Designing a minibinder against a bacterial PadR family transcriptional regulator

Target sequence: MSNKNTDFNEAEVIEQQAKKFQKELNSGTVALMLLSVISQSKSPMYGYEIAKSLQLGNDHKQGAIYPVLRNLNSKGLLNCEVQLSESGPPRKYFSISPLGIKVLKQWESTWRAAQAQVNNILGLSEHNE

Starting minibinder sequence: SVKDEAEDLLDYLNELAANGGNPSEITEEDFLNHVKDAPELYAVLGEAVARKLWEYYKNGEFDELMAEVLRKIDEAEREFLQ

The binder's first helix lies across a target surface that includes helical residues Tyr48, Tyr66 and Arg70, strand residue Lys92, and loop residues Tyr46 and Pro89. All structures and effects reported here come from computer prediction, not from measurement. Every mutation is in the binder, and each mutant is built on and compared with the baseline, the best design up to that point.

1. Is p.Asp8Met predicted to be a poorer binder than the baseline? Asp8, in the first helix, rests against target Tyr66, Pro67 and Arg70, forming a salt bridge with the arginine. Result: Yes, far poorer, with no reliable bound structure. Methionine cannot pair with arginine's positive charge, which may account for the loss.

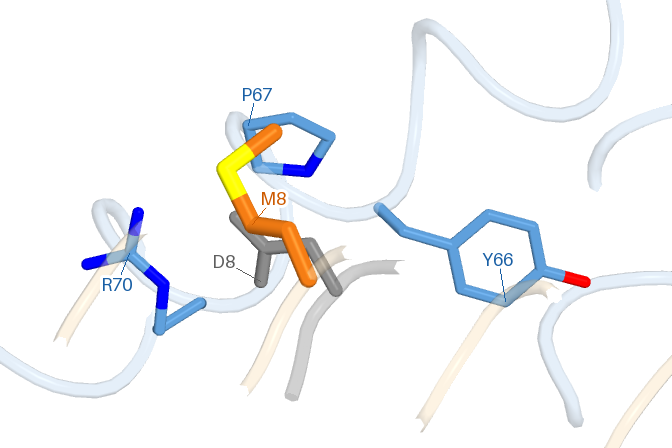
The p.Asp8Met mutant is overlaid on the baseline pose near target Tyr66, Pro67 and Arg70, with the old side chain gray, the new one orange and target residues blue. These views use one predicted model apiece and draw its polar contacts as dashes; some don't hold up in repeat predictions, and the text doesn't count them.

2. Is predicted binding preserved, improved or reduced following p.Tyr12Trp and p.Glu15Trp? Tyr12 contacts target Gln62, Gly63 and Tyr66. Glu15 lies against target Tyr46 and hydrogen-bonds to Tyr66 and the backbone of Gly47 and Tyr48. Result: Greatly reduced, and the binder's placement is uncertain. Two bulky rings may crowd the site, and tryptophan cannot accept hydrogen bonds as glutamate does.

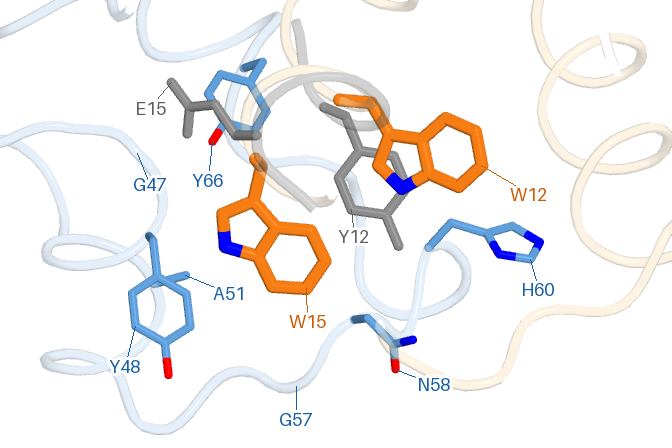
Mutations p.Tyr12Trp and p.Glu15Trp appear with target residues including Gly47, Tyr48 and Tyr66.

3. Is the mutant with p.Asp11Thr and p.Glu15Gln modelled as a stronger or weaker binder? Asp11 touches target Tyr66 and makes a salt bridge with Lys92, while Glu15 supplies the hydrogen bonds just described. Result: Much weaker, without a trustworthy pose. Both mutations remove a negative charge, and either or both could be responsible.

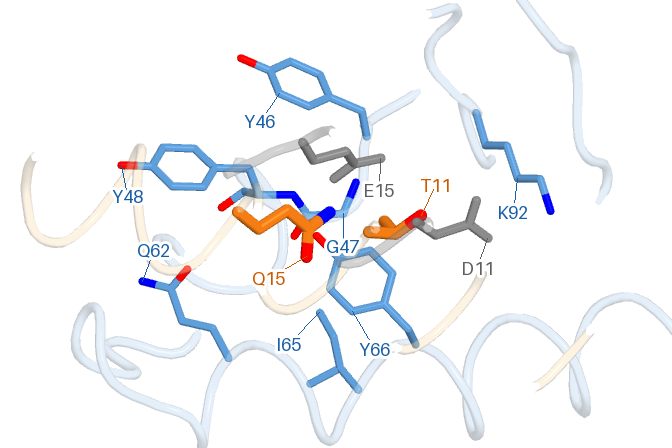
Mutations p.Asp11Thr and p.Glu15Gln are overlaid on the baseline pose near target Tyr46, Tyr48, Tyr66 and Lys92.

4. Would p.Asp8Glu with p.Leu16Met make a stronger or weaker predicted candidate? Asp8 pairs with target Arg70, and Leu16 leans on target Tyr48. Result: Far weaker, it seems, and no dependable complex emerges. The charge at 8 and the hydrophobic character at 16 are both retained, so side-chain length or shape may matter at one or both.

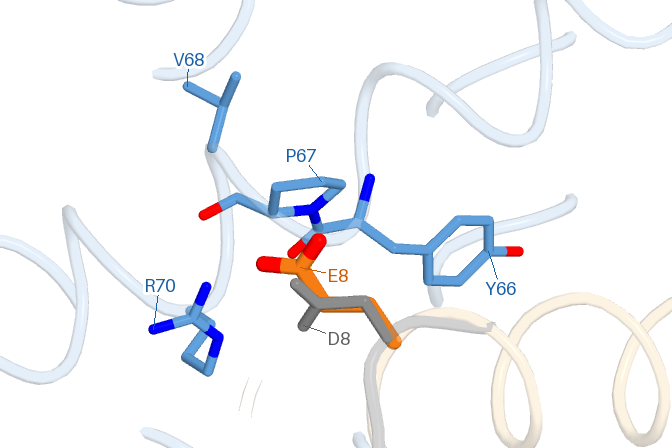
Mutation p.Asp8Glu is overlaid on the baseline pose beside target Tyr66, Pro67 and Arg70.

5. Is p.Glu15Asp expected to be a poorer binder than the baseline? Glu15 reaches target Tyr46, Tyr66 and the backbone of Gly47 and Tyr48. Result: No, it is a better binder and becomes the baseline. Asp15 keeps both tyrosine contacts and the hydrogen bond to Tyr66, but loses the backbone bonds, and binder Asp30 now sits near the like-charged target Asp59. These contacts do not explain the gain, though a shorter acid may fit more easily.

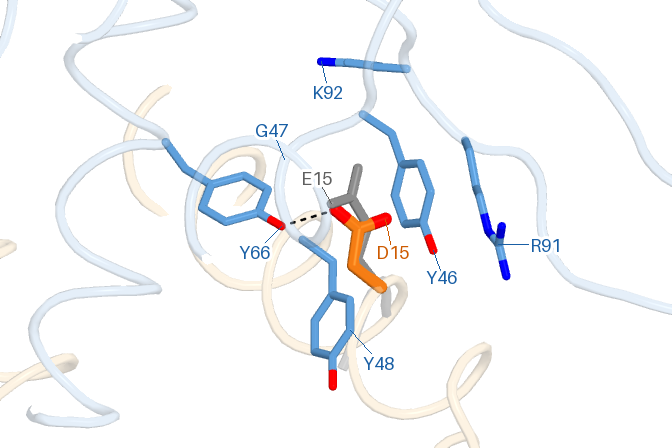
Mutation p.Glu15Asp is shown with target Tyr46, Gly47, Tyr48 and Tyr66.

6. Is computed binding preserved, improved or reduced following p.Asp8Phe, p.Asp11Thr and p.Asp30Thr? Asp8 and Asp11 pair with target Arg70 and Lys92. Asp30, in the second helix, touches target His60 and lies near Asp59. Result: Sharply reduced, with no convincing placement. Removing two salt-bridging acids probably outweighs any relief from repulsion at position 30.

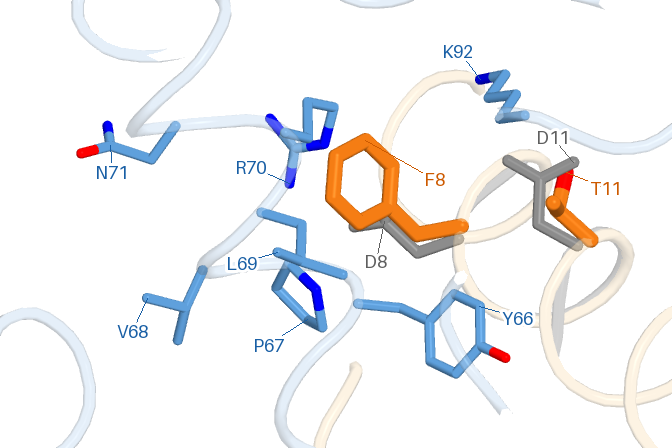
Mutations p.Asp8Phe and p.Asp11Thr are overlaid on the baseline pose near target Tyr66, Arg70 and Lys92.

7. Is the mutant with p.Asp4Glu, p.Glu7Pro and p.Ile26Val predicted to bind more strongly or more weakly? Asp4 and Glu7, early in the first helix, form salt bridges with target Arg70 and Lys92 respectively. Loop residue Ile26 contacts target Asp59. Result: Far more weakly, and the pose is unresolved. Proline is the likeliest suspect, since it removes a charge and disrupts helices, but it is not tested alone.

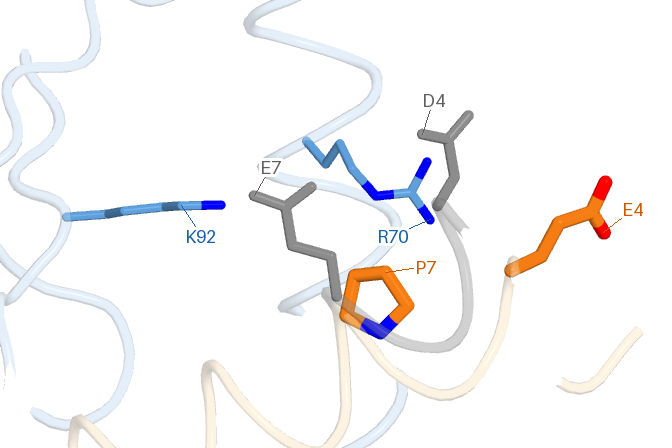
Mutations p.Asp4Glu and p.Glu7Pro are shown with target Arg70 and Lys92.

8. Would p.Glu7Gln, p.Ala18Ile and p.Asn19Met give a stronger or weaker candidate in the model? Glu7 pairs with target Lys92, and Ala18 grazes target Pro89 and Arg91. Asn19 hydrogen-bonds to target Tyr46 and touches Tyr48. Result: Much weaker, it seems, with no credible bound arrangement. The lost charge may be costly, or the two hydrophobic side chains may suit this partly polar patch badly.

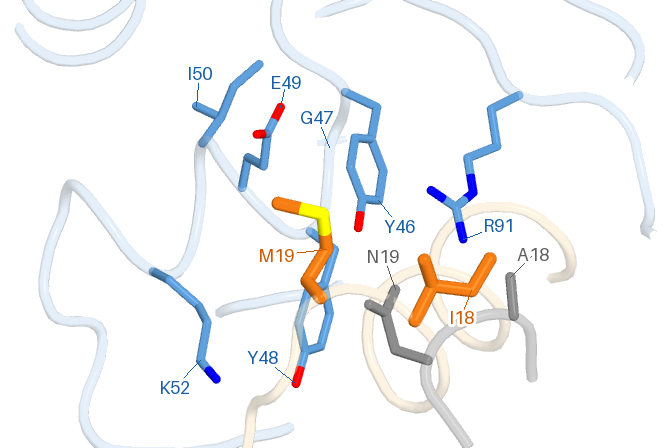
Mutations p.Ala18Ile and p.Asn19Met are overlaid on the baseline pose near target Tyr46, Tyr48 and Arg91.

9. Is the mutant with p.Gly21Lys and p.His34Thr a poorer predicted binder? Gly21, in a loop, has no lasting target contact, and His34, in the second helix, rests on target Gly63. Result: No, it is better, and both mutations are carried forward. Lys21 lies against target Tyr48, while Thr34 only brushes target His60. Binder Phe62 gains contact with target Pro89, and the Asp30 pairing with target Asp59 disappears. Added packing and reduced repulsion could both contribute.

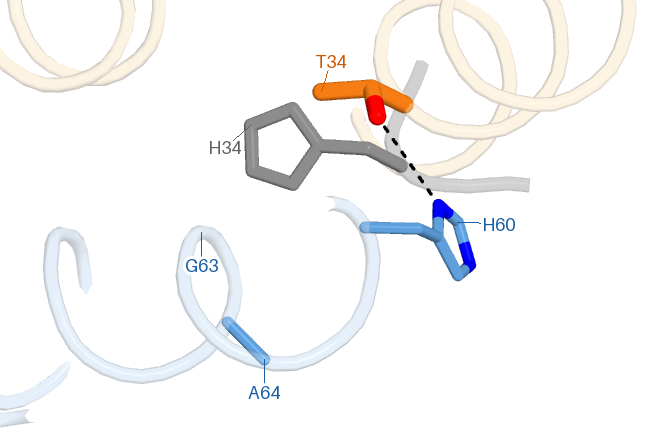
Mutation p.His34Thr is shown near target His60, Gly63 and Ala64.

10. Is modelled binding preserved, improved or reduced following p.Glu7Arg and p.Asn14Asp? Glu7 pairs with target Lys92. Asn14 sits against target Pro89 and hydrogen-bonds to its backbone. Result: Severely reduced, leaving no reliable pose. Arg7 would place a positive charge near the lysine, and aspartate cannot donate a hydrogen bond to a proline's carbonyl, so either mutation could hurt.

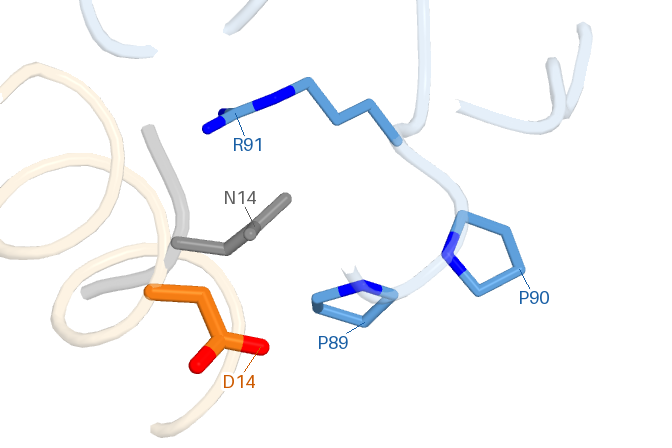
Mutation p.Asn14Asp is shown beside target Pro89, Pro90 and Arg91.

11. Is the mutant with p.Leu16Ile and p.Thr34His a stronger or weaker binder by prediction? Leu16 contacts target Tyr48, and Thr34 lightly meets target His60. Result: Weaker. Ile16 has no consistent target contact, and the restored His34 just skims target Gly63. Isoleucine branches closer to the backbone and may be unable to cover the tyrosine ring as leucine does, though the reversion at 34 could share the blame.

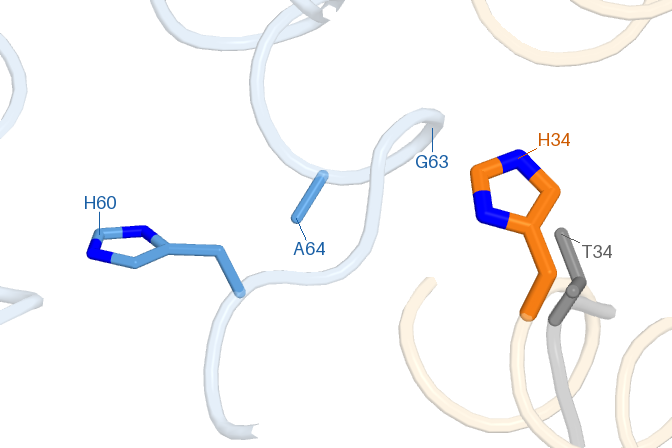
Mutation p.Thr34His is shown near target His60, Gly63 and Ala64.

12. Would p.Ala18Gln with p.Asn19Ser make a stronger or weaker computed candidate? Ala18 scarcely reaches target Arg91, while Asn19 hydrogen-bonds to target Tyr46 and touches Tyr48. Result: Stronger, it seems, and this becomes the baseline. Gln18 hydrogen-bonds to target Ser85, Ser87 and the Pro89 backbone, and lies against Gly88 and Arg91. Ser19 keeps only the Tyr48 contact. Binder Asn14 and Asp15 gain bonds to the backbone of target Pro90 and Tyr48 respectively. A long, neutral amide plausibly suits this serine-bearing loop, although the two mutations are not separated.

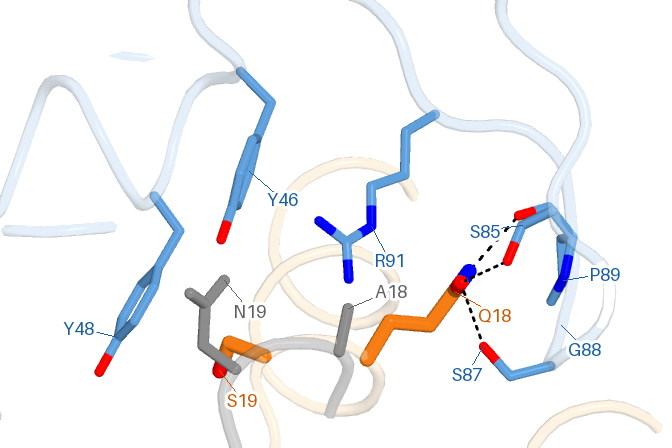
Mutations p.Ala18Gln and p.Asn19Ser appear with target Tyr46, Tyr48, Ser85, Ser87, Pro89 and Arg91.

13. Is the mutant with p.Asp4Leu and p.Asp11Asn expected to bind more poorly? Asp4 and Asp11 form salt bridges with target Arg70 and Lys92. Result: Yes, it is a poorer binder. Leu4 and Asn11 touch the same partners, but both salt bridges are gone, as are bonds from binder Asn14 and Asp15 to the backbone of target Pro89 and Tyr48. Packing alone apparently cannot replace charge pairing.

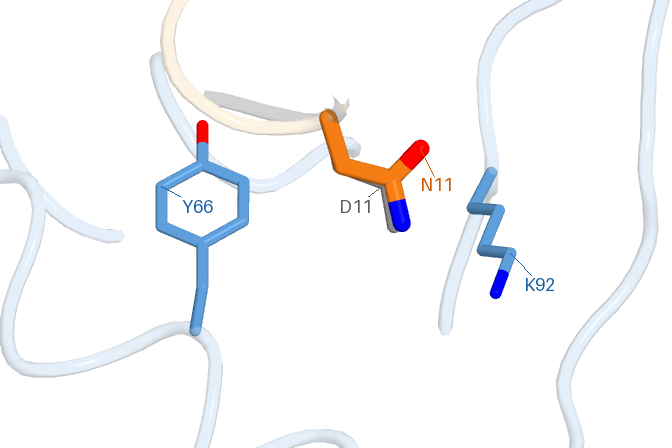
Mutation p.Asp11Asn is shown with target Tyr66 and Lys92.

14. Is predicted binding preserved, improved or reduced following p.Trp54Tyr, p.Asp63Glu and p.Asp74Ala? Trp54 is in the fourth helix and both aspartates are in the fifth, all without sustained target contact. Result: Improved, and all three are kept. The new residues also stay off the target. Binder Gln18 gains a bond to the target Gly88 backbone, while Asn14 loses its bond to target Pro89 and Asp30 its contact with target Asp59. The contacts offer no clear explanation; an effect on the binder's own fold is possible.

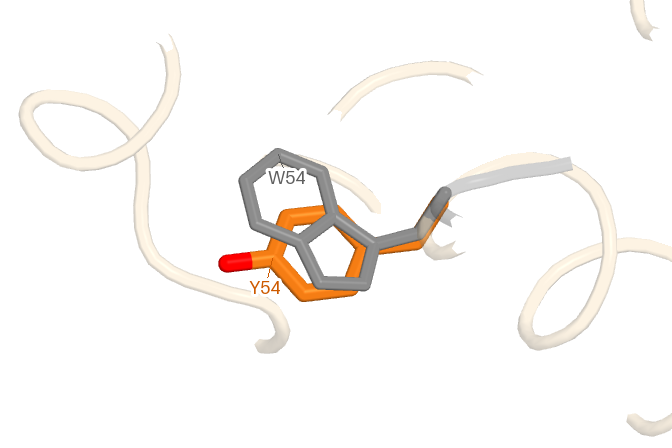
Mutation p.Trp54Tyr is shown with no target residue close enough to draw.

15. Is the mutant with p.Asp8Glu, p.Asp11Asn and p.Gln18Arg modelled as stronger or weaker? Asp8 and Asp11 pair with target Arg70 and Lys92, and Gln18 hydrogen-bonds along the target loop from Ser85 to Pro89. Result: Far weaker. Glu8 keeps its salt bridge, but Asn11 loses target Lys92, and Arg18 gives up the loop bonds and sits against the like-charged target Arg91. Binder Asp15 gains a salt bridge with Arg91 but loses its bond to target Gly47. The lost bonds and the repulsion probably dominate.

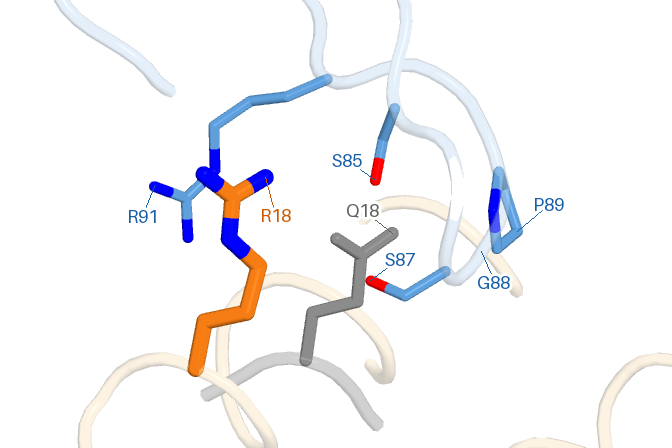
Mutation p.Gln18Arg is shown with target Ser85, Ser87, Gly88, Pro89 and Arg91.

16. Would p.Glu7Gln with p.Asp15Asn make a stronger or weaker predicted candidate? Glu7 pairs with target Lys92. Asp15 nestles among target Tyr46, Tyr48 and Tyr66, hydrogen-bonding to Tyr66 and the backbone of Gly47 and Tyr48. Result: Much weaker, it seems. The binder shifts, Gln7 hardly meets the lysine, and Asn15 retains only the Gly47 bond and packing against Tyr66. Binder Gln18 also loses part of its hold on the target loop. Amides of similar size seem unable to stand in for this pair of acids.

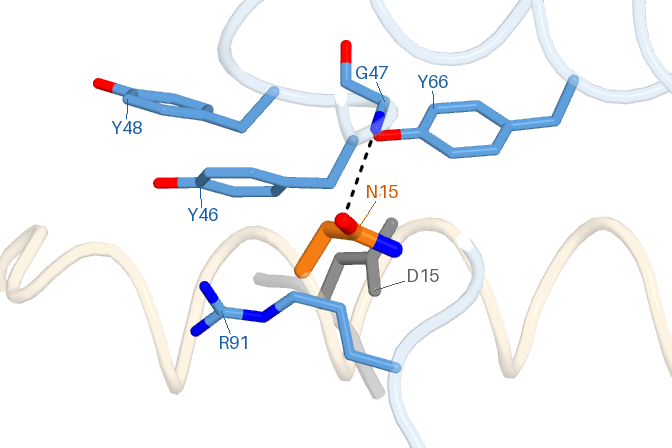
Mutation p.Asp15Asn is shown with target Tyr46, Gly47, Tyr48, Tyr66 and Arg91.

The best design is mutant 14, which carries p.Glu15Asp, p.Ala18Gln, p.Asn19Ser, p.Gly21Lys, p.His34Thr, p.Trp54Tyr, p.Asp63Glu and p.Asp74Ala. It is predicted to bind far better than the starting design, with a confidently modelled interface.

Final minibinder sequence: SVKDEAEDLLDYLNDLAQSGKNPSEITEEDFLNTVKDAPELYAVLGEAVARKLYEYYKNGEFEELMAEVLRKIAEAEREFLQ

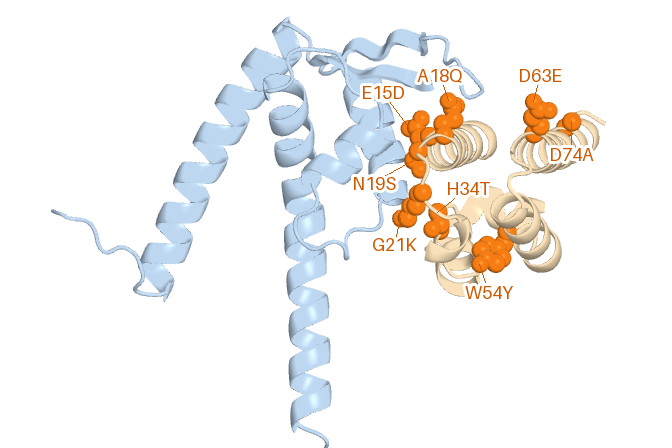
The final complex shows the target in pale blue, the binder in pale orange and the side chains that differ from the start as orange spheres.

What does this target want from a binder? The predictions favor a first helix with an acidic face: Asp4 and Asp8 for target Arg70, and Glu7 and Asp11 for target Lys92. At position 15 they favor a short acid, which in the final design accepts hydrogen bonds from target Tyr66 and the backbone of Gly47 and Tyr48. Neutral amides at 14 and 18 engage the target loop from Ser85 to Pro90. Binder Tyr12 packs against target Gln62, Gly63 and Tyr66, Leu16 and the small Ser19 against Tyr48, and Phe62 against Pro89.

The predictions disfavor neutralizing those acids, placing positive charge at 7 or 18, putting proline in the first helix, and crowding 12 and 15 with tryptophan. Even mild changes at 8 and 16 appear only in poorer mutants. Most of these cautions come from combined mutations, so they are firmer as a pattern than for any single residue.